Biochemist: The target is a branched-chain amino acid aminotransferase from Planococcaceae: MTTHFEVYSKETDELLHSFTQQDLSKAMSYFNDHLDHYLYVSKPEYQDFRIEGFVLETDDIFRFYNVLIGIYIPKSKMEIVKNEIDSIWNNPDFRYAFTYDANEGVAELNLPLNYLQGFDPTSSIETTIAFVESILKKFASSF

The starting nanobody, numbered sequentially rather than by an antibody scheme, is: QVQLQESGGGLVQPGGSLRLSCAASGTSFRIHSMGWYRQAPGKERELVASISPIGETIYAESVEGRFTISRDNVKNTLYLQMNSLKPEDTAMYYCRDEFRGSWGQGTQVTVSS

Structural biologist: All structures and binding effects here are computed, not observed.

Biochemist: The first trial makes I31V and I54L. I31 contacts target N110, including a backbone hydrogen bond, while I54 lies against target F94, R95, Y96, P112 and Y115. Would these edits compromise the binder's hold?

Structural biologist: Yes, the predicted hold loosens. No reliable binding geometry emerges, so contacts cannot explain why. The starting design remains the template.

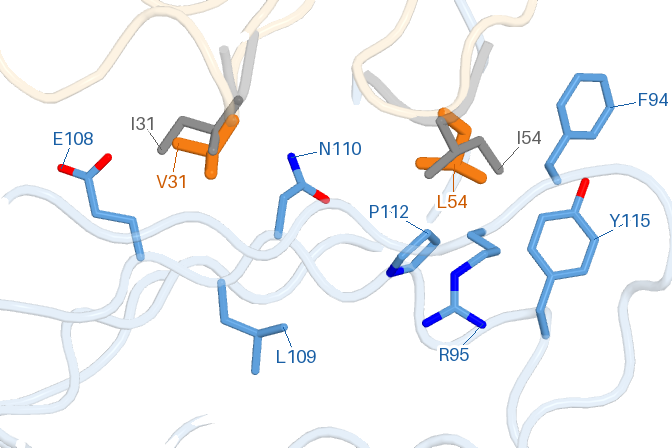
I31V and I54L near target F94, N110 and P112, with old side chains gray, new ones orange and target residues blue. Each close-up shows one of several predicted models, with close polar atoms joined by dashes; the text counts only contacts that most of the models share.

Biochemist: Take T27D, I31A and R100L. T27 has no steady partner, I31 meets target N110, and R100 bonds to target D13 and the K10 backbone. Is binding more or less avid?

Structural biologist: Less avid, the prediction suggests. Losing R100's salt bridge might matter, but the placement is too uncertain to tell.

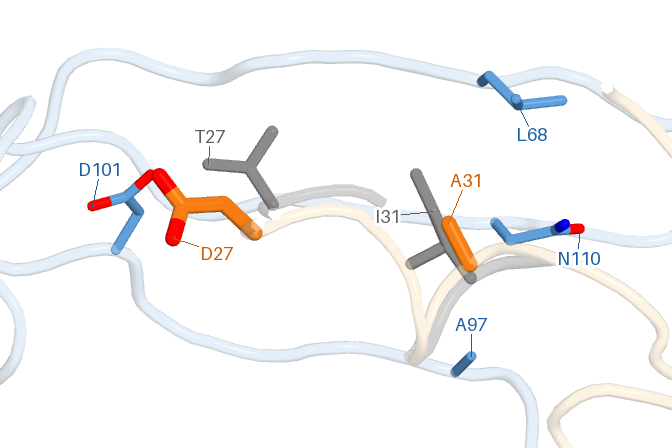
I31A and T27D, overlaid on the earlier pose, with target L68, A97, D101 and N110.

Biochemist: S52 touches target F62, P53 touches target N110, and E56 meets target F62, F64, F94 and Y115. With S52N, P53F and E56D, would binding suffer?

Structural biologist: Yes, predicted binding suffers. Again the binder finds no dependable position, leaving the cause open.

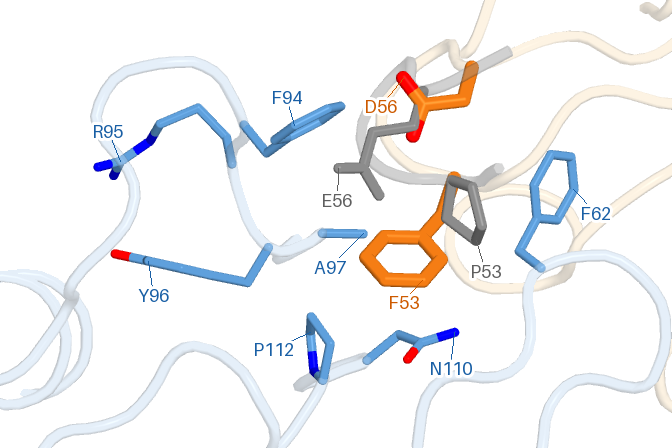
P53F and E56D near target F62, F94 and N110.

Biochemist: In CDR3, R100 bonds to target K10 and D13, while G101 has no steady contact. Do R100H and G101R make a weaker binder?

Structural biologist: No, a far stronger one is predicted, and it becomes the template. H100 only grazes target K10, E11 and D13, but R101 lies against target E11 and D36 and forms a salt bridge with D60. Binder S28 also gains a hydrogen bond to target E108. An arginine among these acidic loops plausibly helps, though the edits come together.

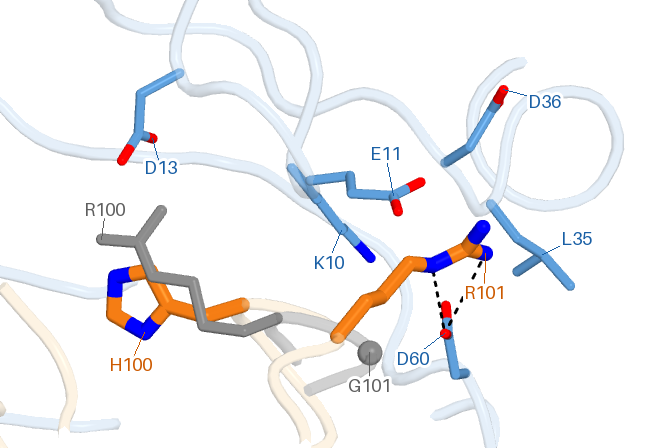
R100H and G101R near target E11, D13, D36 and D60.

Biochemist: Now I31L, P53A and E56M. I31 contacts target E108 and N110, P53 brushes target A97 and N110, and E56 meets target F62, F64 and F94 and hydrogen-bonds to Y115. Is the hold compromised?

Structural biologist: Unlikely; the modelled hold tightens, and all three carry forward. L31 keeps the backbone bond to target N110 and adds L109, while A53 settles against N110. M56 loses the hydrogen bond but keeps the three phenylalanines, which may prefer a nonpolar neighbor to a carboxylate.

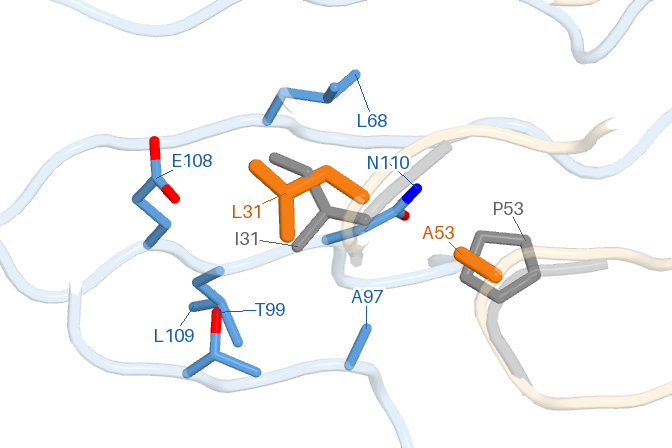
I31L and P53A near target A97, E108, L109 and N110.

Biochemist: I54 rests on target F94 through Y96, P112 and Y115, and G55 skims target F94. After I54Y and G55L, is binding more or less avid?

Structural biologist: Apparently neither; predicted binding is about the same, and the template stands. Y54 reaches target F64 and N110 and hydrogen-bonds to N66, but gives up R95 and Y115. L55 finds no steady partner. The gains and losses may cancel.

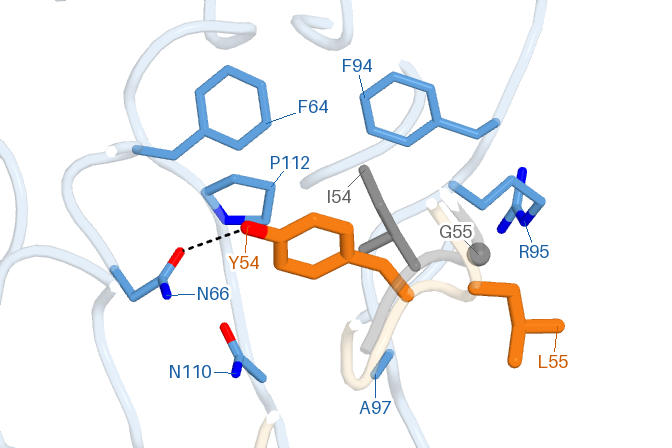
I54Y and G55L near target F64, N66, F94 and N110.

Biochemist: A53 touches target N110, M56 the three target phenylalanines, and R101 target D36 and D60. Would binding suffer with A53P, M56I and R101G?

Structural biologist: Yes, severely in the prediction. I56 keeps the phenylalanines, P53 makes only glancing contact, and G101 has no steady partner. Binder H100 gains a hydrogen bond to target D13, but that apparently cannot replace the lost salt bridge.

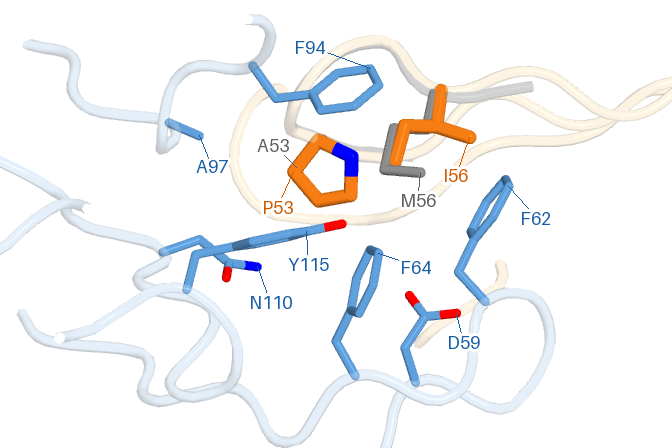
M56I and A53P near target F62, F64, F94 and N110.

Biochemist: R30 contacts target T99, S50 target I61 and F62, and S52 target F62. Do R30N, S50R and S52I weaken the binder?

Structural biologist: Yes, it is predicted to be weaker, although N30 keeps target T99, R50 forms salt bridges with target D59 and D60, and I52 adds target F64. Meanwhile binder R96 loses its bridge to target D60, and binder S33 and E98 lose contacts. The bulkier side chains may displace their neighbors.

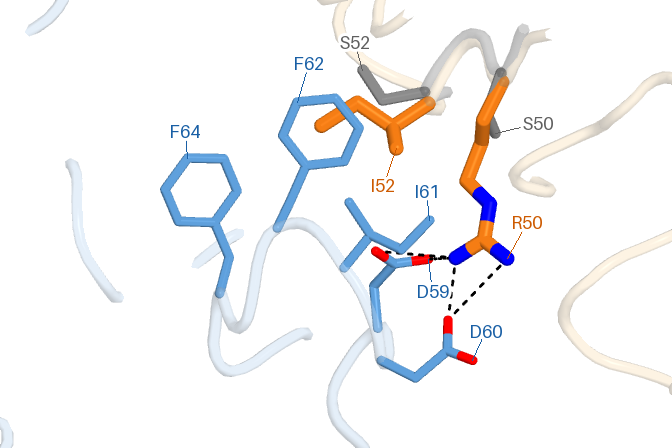
S50R and S52I near target D59, D60, F62 and F64.

Biochemist: I54 sits on the target's F94 loop, P112 and Y115, and R101 pairs with target D60. Would I54L and R101E compromise the hold?

Structural biologist: Yes, the computed hold is far weaker. L54 trades target Y96 and Y115 for W89. E101 puts a negative charge beside target E11 and D60, so repulsion probably replaces attraction.

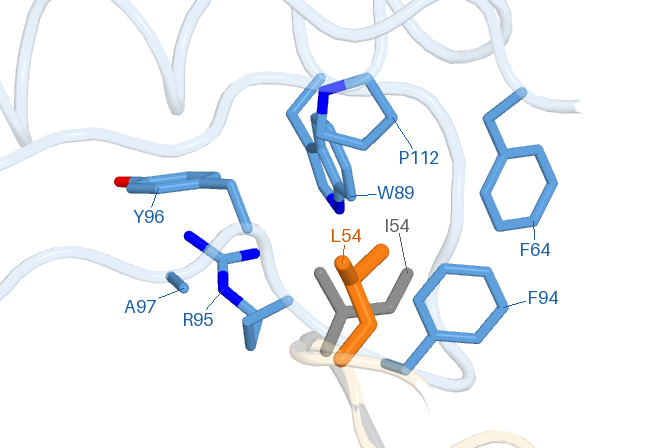
I54L near target W89, F94, R95 and P112.

Biochemist: L31 lies along target E108 to N110, and G55 just reaches target F94. After L31F and G55A, more or less avid?

Structural biologist: Less avid, the model suggests. F31 adds target A97 and T99, and A55 still only brushes target F94, while binder F99 loses target V55. These contacts give no clear explanation.

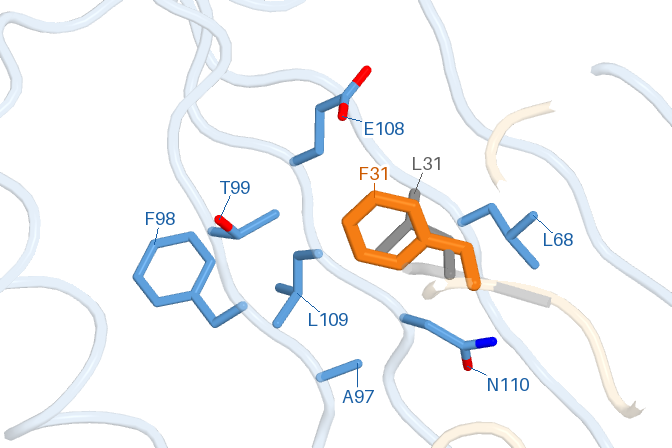
L31F near target A97, T99, E108 and N110.

Biochemist: Consider L31F with S52G and R101L. L31 runs along the same target strand, S52 touches target F62, and R101 meets target D36 and D60. Would binding suffer?

Structural biologist: Yes, predicted binding falls steeply. F31 adds target A97, and G52 nearly loses target F62. L101 contacts target K10 and D36 but cannot form a salt bridge, suggesting that bulk alone is insufficient there.

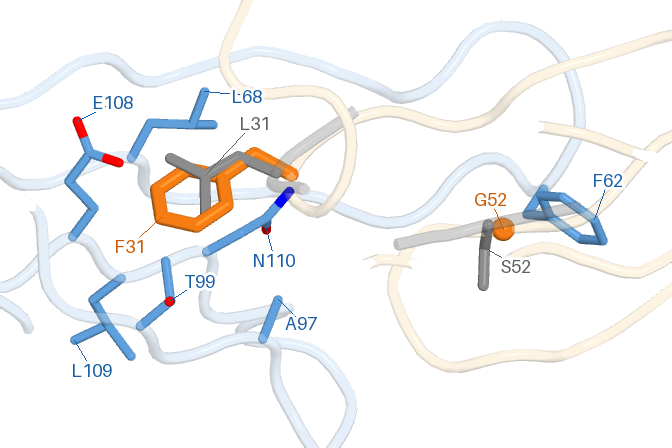
L31F and S52G near target F62, A97 and N110.

Biochemist: S52 touches target F62, and I54 covers target F94 through Y96, P112 and Y115. Do S52A and I54G make a weaker binder?

Structural biologist: No, a stronger one is predicted, and it becomes the template. A52 contacts target F62 and F94, while G54 only skims the F94 loop. Binder R30 gains salt bridges with target D101 and E108, and binder R101 regains target E11. Shedding bulk may let the binder seat better, though neither edit is isolated.

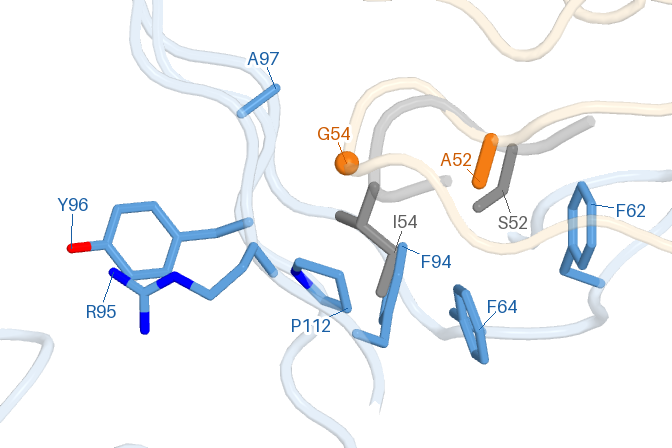
I54G and S52A near target F62, F94 and Y96.

Biochemist: Next come A52S, G54I and R101K. A52 meets target F62 and F94, G54 brushes that F94 loop, and R101 contacts target E11, D36 and D60. Is the hold compromised?

Structural biologist: Yes, greatly in the model. S52 and I54 resume their earlier contacts, and binder R30 loses both bridges. K101 still pairs with target D60, but loses D36 and sits near the positive K10. Only this lysine distinguishes the variant from the previous template, so arginine's broad guanidinium group probably offers more than charge.

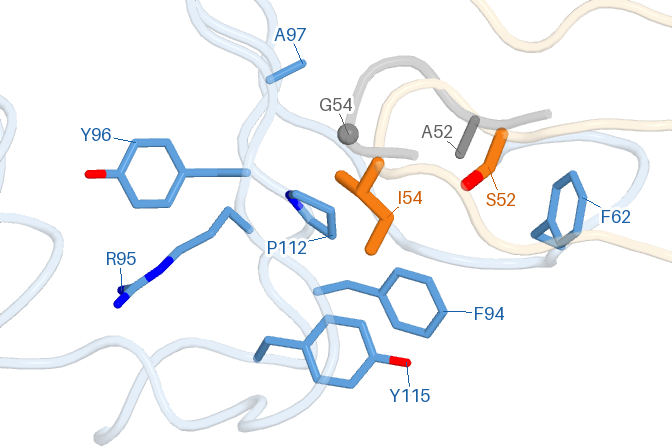
G54I and A52S near target F62, F94, P112 and Y115.

Biochemist: G54 grazes the target's F94 loop, and R101 bridges to target D60. After G54I and R101G, is binding more or less avid?

Structural biologist: Far less avid, by the prediction. I54 contacts that loop plus target F64 and P112, but G101 has no steady partner and binder R30 loses its bridge to target D101. The extra packing apparently cannot offset those losses.

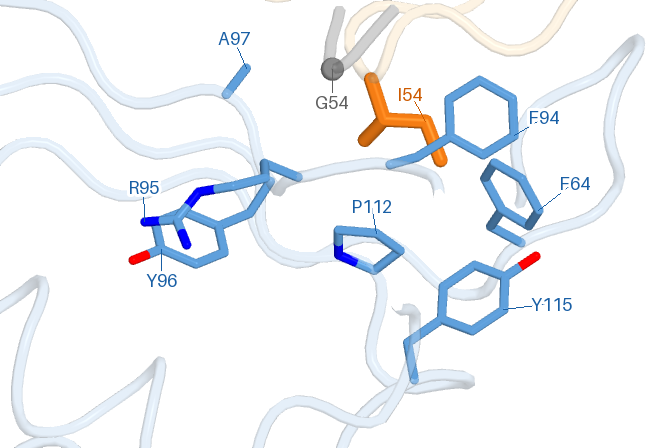
G54I near target F64, F94, R95 and P112.

Biochemist: A52 touches target F62 and F94, M56 those two plus F64, and R101 target E11, D36 and D60. With A52D, M56F and R101G, would binding suffer?

Structural biologist: Yes, a large loss is predicted. D52 loses target F94, F56 loses target F64, and G101 again holds nothing. The missing arginine and a carboxylate against target F62 could both contribute.

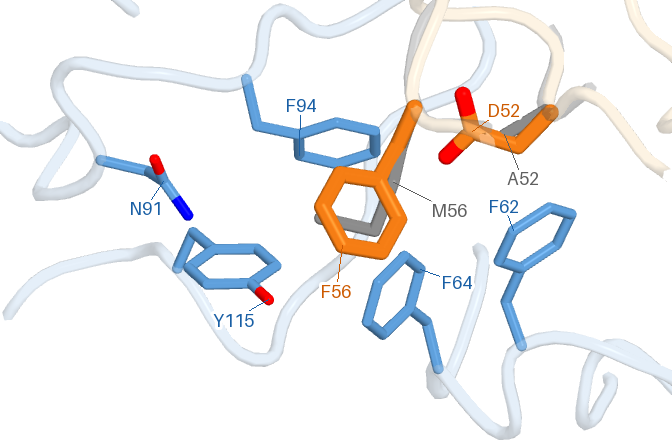
M56F and A52D near target F62, F64 and F94.

Biochemist: Which design is best overall?

Structural biologist: The one carrying I31L, S52A, P53A, I54G, E56M, R100H and G101R. It has a confidently modelled interface and far better predicted binding than the start: QVQLQESGGGLVQPGGSLRLSCAASGTSFRLHSMGWYRQAPGKERELVASIAAGGMTIYAESVEGRFTISRDNVKNTLYLQMNSLKPEDTAMYYCRDEFHRSWGQGTQVTVSS

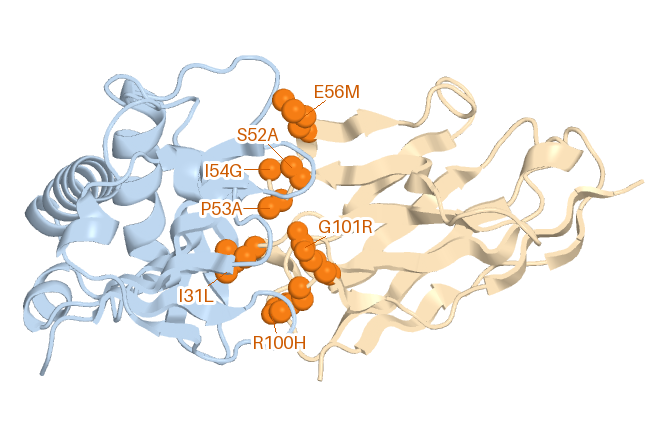
The final complex, with the target pale blue, the binder pale orange and side chains that differ from the start as orange spheres.

Biochemist: What does this target want from a binder?

Structural biologist: Most consistently, the predictions favor arginine at binder position 101, beside target E11, D36 and D60. Every variant replacing it fares far worse, even with lysine, although each carries other edits.

Around target I61, F62, F64 and F94, they favor small residues at binder positions 50 and 52, with nonpolar M56 and I58. Nearby, A53 meets target N110, and position 54 needs no side chain. In CDR1, L31 follows target E108 to N110, and R30 pairs with target D101 and E108. Binder S33, hydrogen-bonded to target D59, and binder F99, against target Y38 and L68, complete the main contacts but are never varied.

The predictions argue against an acidic or neutral residue at binder position 101 and, more tentatively, against phenylalanine at 31 and bulk at 50 and 52. Added contacts may gain nothing if they disturb existing ones.